The target was a *Streptomyces* protein of the 4'-phosphopantetheinyl transferase superfamily, or possibly one domain of it. Its site combined a helical surface, adjacent strands bearing aromatic side chains, and an acidic loop.

Target sequence: MLSVPEPAAPAAQAFWCERVTFRTIEADEIAEVRRSSTPRPADAIRQIRVDVRSLAPELPPLERHRALSWVDGGGCIGALGALHRGEPCGFSLSHRGTWIEWTVRPYAAIHVGGRTRLPVLGGGVGTAPVVACTRDHA

Starting minibinder, 87 residues: MSESEKVQKLAIAFGMASRADVKERTLYQLYDVLEDPEDKAELAGLIGKFAAAEAGSLSFIRAKKQIVKFLVKLYPRLVREEKAAAQ

Predicted starting complex, target first:
């Protein structure tokens, strides 16, 4: 036993957050994309809760019931649980003729020399980022 | 429980489900609770589009949009009809 193998670089659990706003319900045109990453699943859920609360006063009755049930009922707790199990979660609303899609996807990120291998999911409208979904694990 | 209340509960469940197969089962439950044959027929067409769409695809997003658009119009109509029937 002349050497000890180097340990694999630890994988850091992180959560890829996306909000996609489609310009209308009827069209595929994307008006806005916001993306972020966080190591804490509660932060990912809080971002969605803040957004949804800000929209709720402007929602028609059914969408308002859906939004408030997610924020204040069991929906966001279930979403948080999914993230703790390593499962993706999401939510969607129609708002003033637009469609808003929130998604959170767990991924393993490795920081070696300042580089991160990012997932590549596909270039389709309303999906996660265009970077491949390939994980390196600890 | 009234038709509108059942629709509300199932619309909430549809939005909360993360898996496509769970969303689809929720839509079949919604089909079962609707009373008006025309509403059932419209929803059946939407279920067909949803079930045929690949999860994560643009067709899947379109199908979700169409379903929510249907529900957002359906729910207040059912509430009004139930109120009128109670008078």
């Amino acid at each position: 036993m002349l050497s000890v193998p180097e340990p694999a670089a630890p994988a850091a659990q992180a959560f890829w957050c996306e909000r996609v706003t489609f310009r209308t319900i009827e069209a595929d045109e994307i008006a806005e994309v916001r993306r972020s990453s966080t190591p804490r699943p509660a932060d990912a859920i809080r971002q969605i809760r803040v957004d949804v609360r800000s929209l709720a006063p402007e929602l028609p009755p059914l969408e308002r019931h859906r939004a408030l049930s997610w924020v204040d009922g069991g929906g966001c707790i279930g979403a948080l649980g999914a993230l703790h199990r390593g499962e993706p979660c999401g939510f969607s609303l129609s708002h003033r003729g637009t469609w808003i899609e929130w998604t959170v996807r767990p991924y393993a990120a490795i920081h070696v020399g300042g580089r991160t291998r990012l997932p590549v999911l596909g270039g389709g409208v309303g999906t996660a980022p265009v970077v491949a979904c390939t994980r390196d694990h600890a | 429980m009234s038709e509108s209340e059942k629709v509300q509960k199932l619309a909430i469940a549809f939005g909360m489900a993360s898996r496509a197969d769970v969303k689809e089962r929720t839509l079949y439950q919604l089909y079962d609770v609707l009373e008006d044959p025309e509403d059932k027929a419209e929803l059946a067409g939407l279920i067909g589009k949803f079930a045929a769409a690949e999860a994560g695809s643009l067709s899947f997003i379109r199908a979700k949009k169409q379903i929510v658009k249907f529900l957002v119009k359906l729910y207040p109509r059912l509430v009004r009809e139930e109120k009128a029937a109670a008078q």

All structures and binding outcomes described here came from computation, and none was measured experimentally. In the starting design, binder helix 1 lay against the target's helical surface around Leu62, His65 and Ser69. Binder helix 4 crossed target strand residues Phe22, Trp99 and Glu101 and reached the loop carrying Glu26 and Asp28. Each mutant was made from, and compared with, the best design up to that point, called the current lead.

Gln8→Ser, in binder helix 1, was predicted to leave binding about the same. Glutamine had rested against target Leu62 and His65 and hydrogen-bonded to the histidine, whereas the shorter serine only grazed them. Those interactions apparently contributed little, and the starting design remained the current lead.

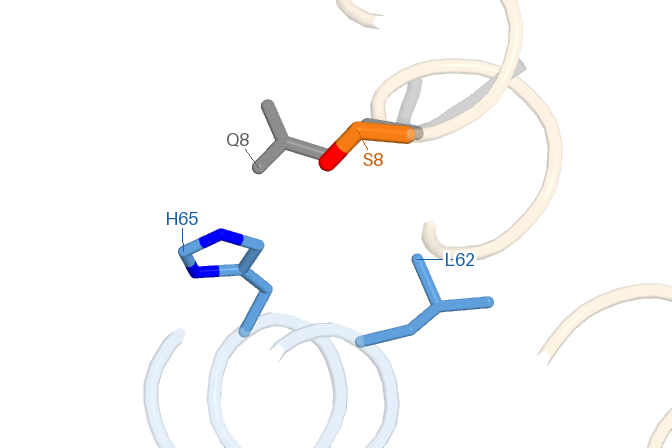
Gln8→Ser, with the old side chain in gray, the new one in orange, and target Leu62 and His65 in blue. These views use one predicted model apiece and draw its polar contacts as dashes; the description keeps to bonds found in a majority of the models.

Ser18→Gln, in a binder loop, was predicted to strengthen binding greatly. Serine had only brushed target Pro88. Glutamine lay against Ala79 and Cys89 and formed a hydrogen bond to the backbone of Gly90. Its extra length probably let the amide reach a strand backbone that serine could not. This mutant became the current lead.

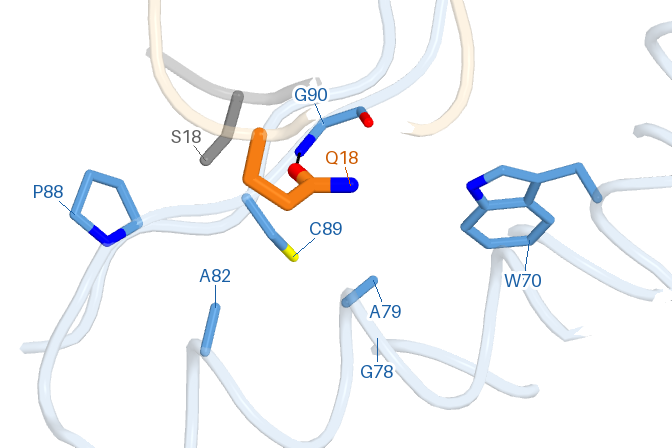
Ser18→Gln amid target residues including Ala79, Pro88, Cys89 and Gly90.

With Val72→Gln in binder helix 4, the expected affinity was essentially unchanged. Glutamine preserved valine's contact with target Glu63 and added hydrogen bonds to Glu63 and Ser94. Polar groups must shed water to pair up, a cost that may have cancelled the gain. The substitution was not kept.

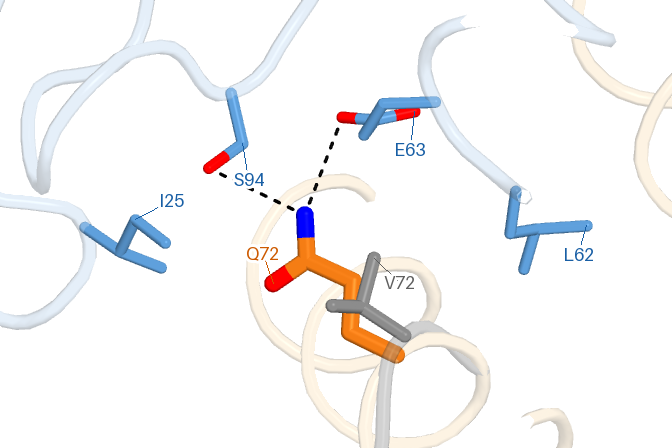
Val72→Gln with target Ile25, Leu62, Glu63 and Ser94.

The helix 4 mutant Lys65→Ile was expected to be a far weaker binder. Lysine had stretched along target Phe22, Ile25 and Trp99 and hydrogen-bonded to the Ala27 backbone. The mutant docked differently, with isoleucine against Glu101. A branched hydrocarbon has neither lysine's reach nor its terminal amine, and either could have mattered. Lysine was retained.

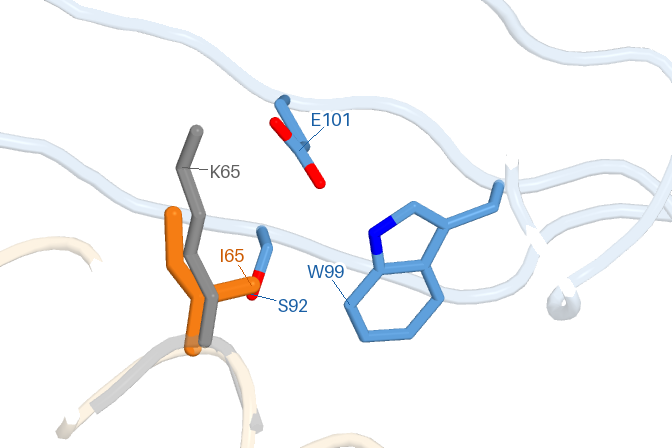
Lys65→Ile with target Ser92, Trp99 and Glu101, the old binder superimposed on the new pose.

Met16→Asn, in helix 1, was expected to enhance affinity. Methionine had contacted target Gly75 in the current lead, and asparagine did the same, while binder Tyr75 gained a contact with target Pro61 elsewhere. The local contacts did not explain the improvement. The substitution was carried forward alongside Gln18.

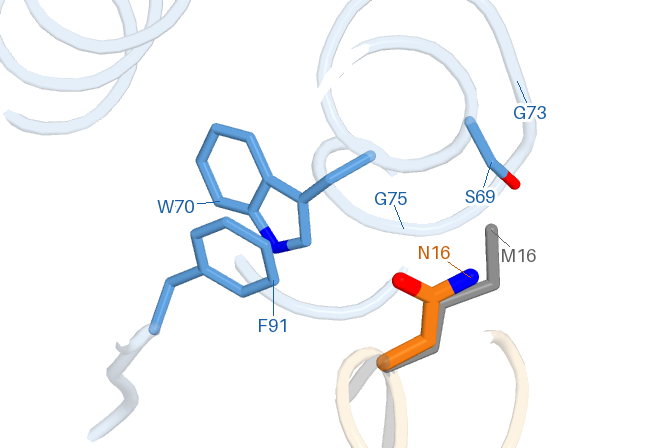
Met16→Asn with target Ser69, Trp70, Gly73, Gly75 and Phe91.

Lys64→Asp, in helix 4, was predicted to weaken binding severely. Lysine had formed a salt bridge with target Glu101, hydrogen-bonded to Ser92 and leaned on Trp99. Aspartate held no lasting contact, and the binder shifted to another pose. A short, negative side chain was presumably ill suited to a position facing a glutamate, and it was not adopted.

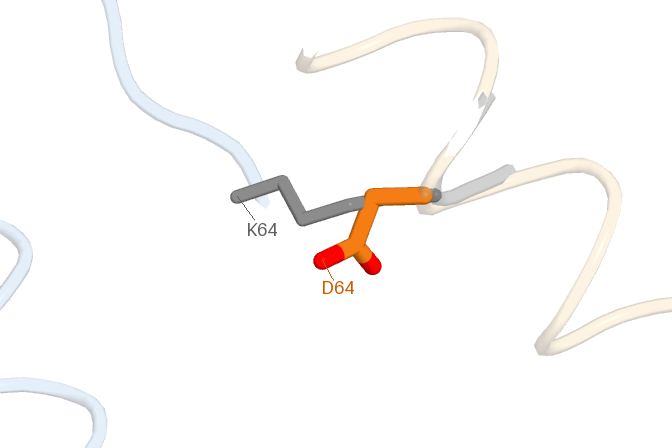
Lys64→Asp, with the old binder overlaid on the new pose and no target residue close enough to draw.

Leu74→Val, also in helix 4, made no appreciable difference to predicted binding. Neither side chain engaged the target consistently, and the current lead stood. Binder Tyr75 lost its contact with target Pro61, which suggested that this contact alone was unlikely to account for the earlier benefit of Asn16.

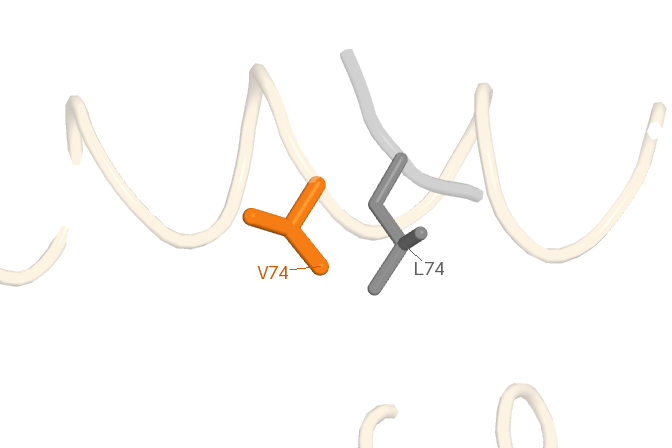
Leu74→Val, with no target residue near enough to show.

Arg62→Glu, in helix 4, was expected to reduce affinity sharply. Arginine's salt bridge with target Asp28 gave way to a close approach between negative charges, and binder Leu58 lost its contacts with target Phe22 and Asp28. Repulsion from the acidic loop may have loosened this part of the helix. The mutant was set aside.

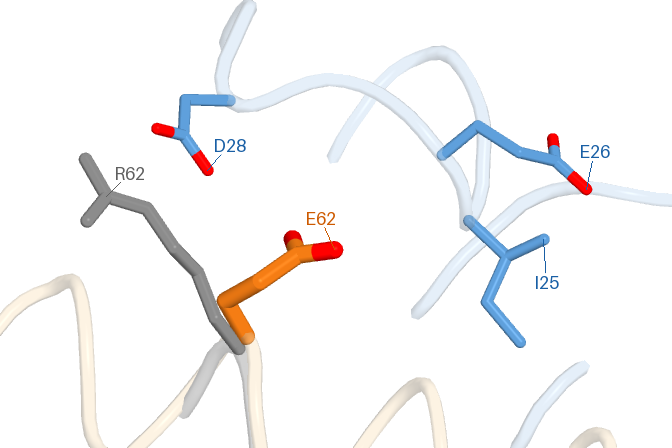
Arg62→Glu with target Ile25, Glu26 and Asp28.

The Val72→Asn mutant was predicted to bind about as well as the current lead. Asparagine, like valine, touched target Glu63, and binder Lys65 gained a hydrogen bond to the backbone of target Thr24. Together with the glutamine result, this suggested a position tolerant of both polar and nonpolar residues. Valine stayed.

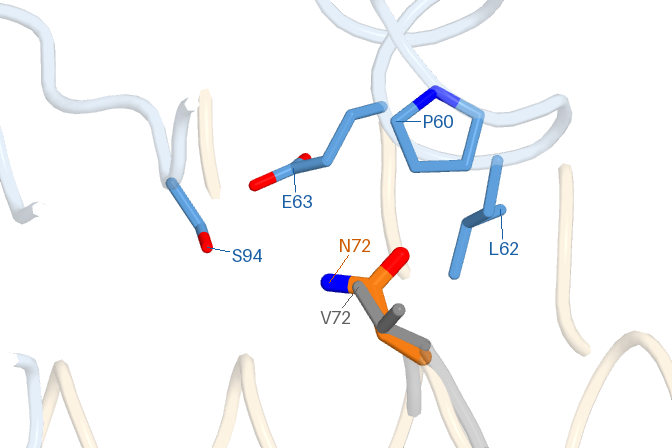
Val72→Asn with target Pro60, Leu62, Glu63 and Ser94.

Ile12→Thr, in helix 1, left the modelled affinity roughly level. Isoleucine's contacts with target His65, Arg66 and Ser69 were exchanged for a hydrogen bond to His65. That histidine in turn lost its hydrogen bond to binder Gln8 and its contact with binder Tyr75. The new bond may have offset the losses, or they may have been minor. Threonine was not carried forward.

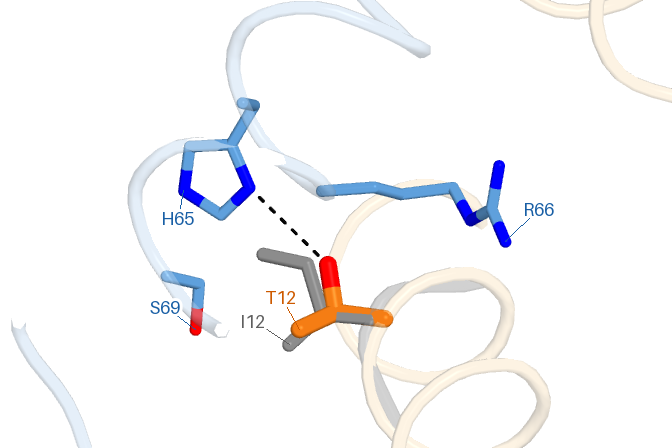
Ile12→Thr with target His65, Arg66 and Ser69.

Leu58→Gly, in helix 4, was predicted to weaken binding. Leucine had sat against target Phe22 and Asp28, while glycine made no persistent contact. Loss of nonpolar cover for the aromatic ring was a likely cause, although glycine's flexibility could also have destabilized the helix. The current lead kept leucine.

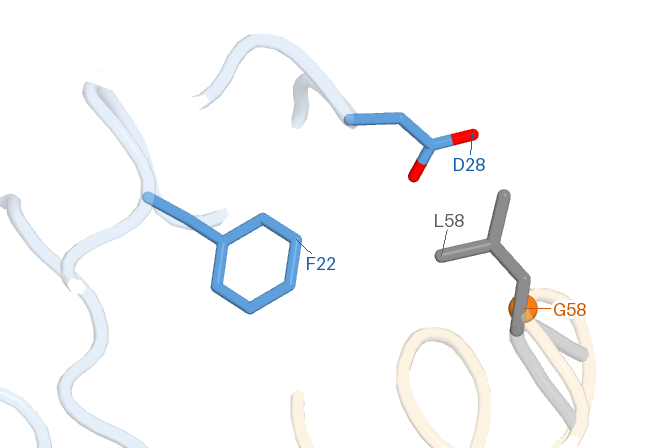
Leu58→Gly with target Phe22 and Asp28.

For Val68→Asn, further along helix 4, no real change in affinity was expected. Asparagine maintained the contact with target Trp99 and added hydrogen bonds to Glu63 and Ser94, and binder Lys65 gained one to the target Thr24 backbone. As at binder position 72, extra bonds to this polar patch brought no evident advantage, and valine was retained.

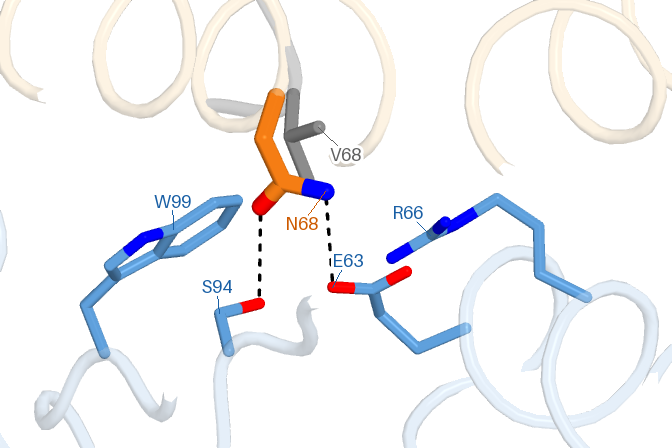
Val68→Asn with target Glu63, Arg66, Ser94 and Trp99.

Arg62→Gly was predicted to have little effect on binding. The salt bridge with target Asp28 disappeared, and glycine offered nothing in its place. The bridge therefore seemed dispensable, and the large penalty for glutamate at this position more likely reflected charge repulsion than the absence of arginine. The current lead was unchanged.

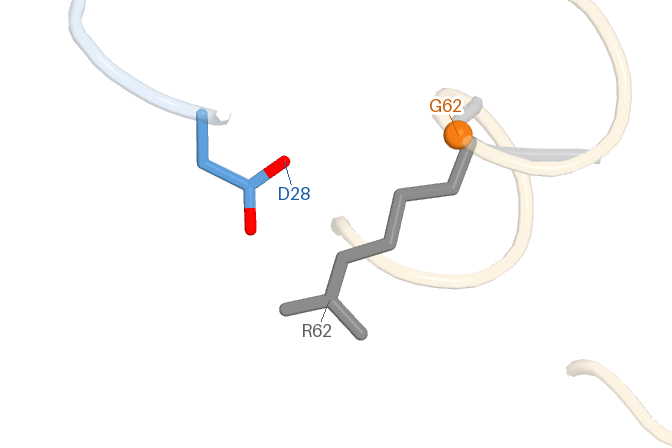
Arg62→Gly with target Asp28.

The helix 1 mutant Gly15→Ala was expected to be a weaker binder. Glycine had made only glancing contact with target Arg66 and Phe91, whereas alanine's methyl group pressed against Arg66. Elsewhere, binder Lys23 came to touch target Ala138, and binder Lys64 hydrogen-bonded to that residue's backbone. These added contacts did not account for the decline, but crowding at a close approach to the target could have. Glycine was kept.

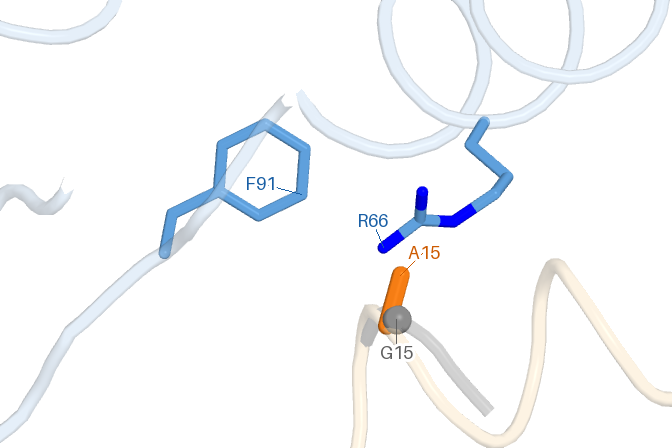
Gly15→Ala with target Arg66 and Phe91.

Gly15→Ile was expected to reduce affinity drastically. No reliable arrangement of the complex emerged, so isoleucine's contacts could not be assigned. The trend from glycine through alanine to isoleucine suggested that there was little room for a side chain beside target Arg66 and Phe91. This mutant was also dropped.

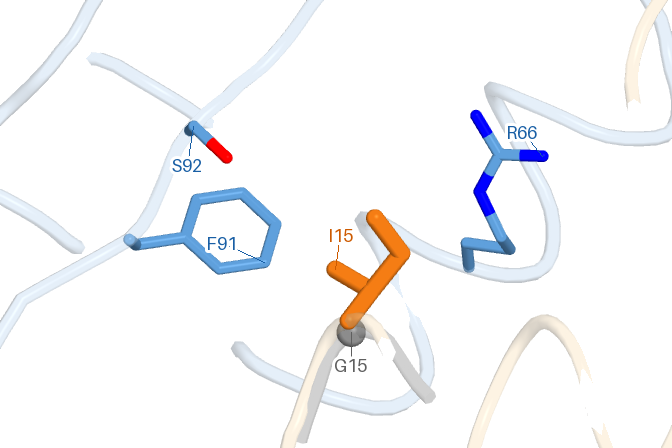
Gly15→Ile with target Arg66, Phe91 and Ser92.

Ser59→Pro, in helix 4, was predicted neither to strengthen nor to weaken binding noticeably. Neither residue stayed in contact with the target, although binder Lys65 gained a hydrogen bond to the target Thr24 backbone. Proline often disrupts helices but may have been tolerated because it lay early in this one. It was not adopted.

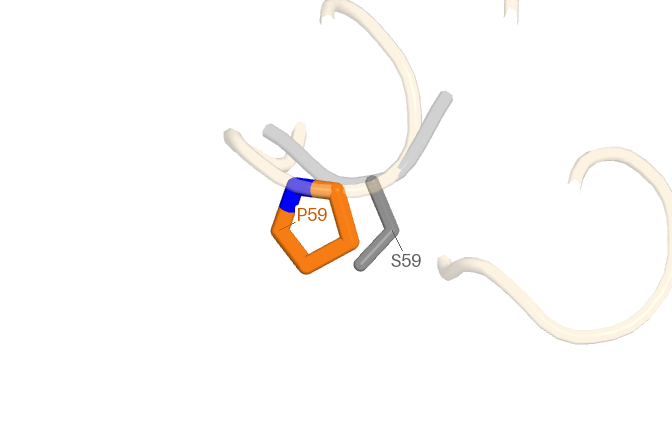
Ser59→Pro, with no target residue within drawing range.

The best design overall was Met16→Asn/Ser18→Gln. Its interface was modelled with confidence, and it was expected to be a far stronger binder than the starting design.

Final sequence: MSESEKVQKLAIAFGNAQRADVKERTLYQLYDVLEDPEDKAELAGLIGKFAAAEAGSLSFIRAKKQIVKFLVKLYPRLVREEKAAAQ

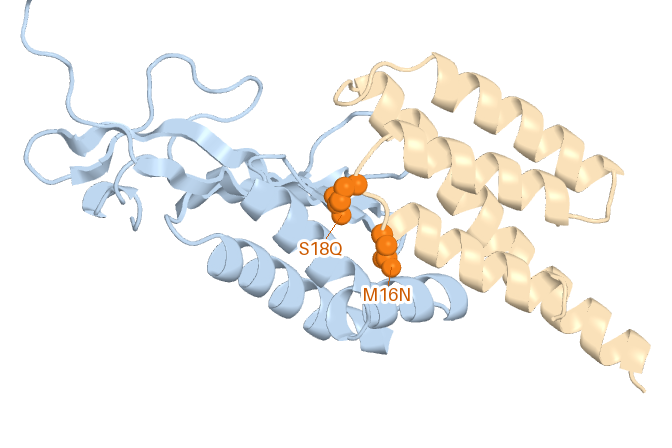
The whole final complex, with the target in pale blue, the binder in pale orange, and binder Asn16 and Gln18 as orange spheres.

Against this target, the predictions favored a binder with glutamine at position 18, long and polar enough to reach the target Gly90 backbone, and asparagine over methionine at 16, for reasons that remained unclear. On helix 4 they favored lysines at 64 and 65, whose hydrocarbon stems could lie along the target's aromatic residues while their amines reached Glu101 and the loop backbone, respectively. They also favored a nonpolar side chain such as leucine at 58, against target Phe22, and glycine at 15. Binder positions 8, 12, 59, 68, 72 and 74 tolerated the substitutions tried, and extra hydrogen bonds to target Glu63 and Ser94 brought no predicted gain. The changes to avoid, by these predictions, were adding bulk at 15, removing the side chain at 58, trading Lys65 for a branched hydrophobic residue, and placing negative charge at 62 or 64, opposite target Asp28 and Glu101.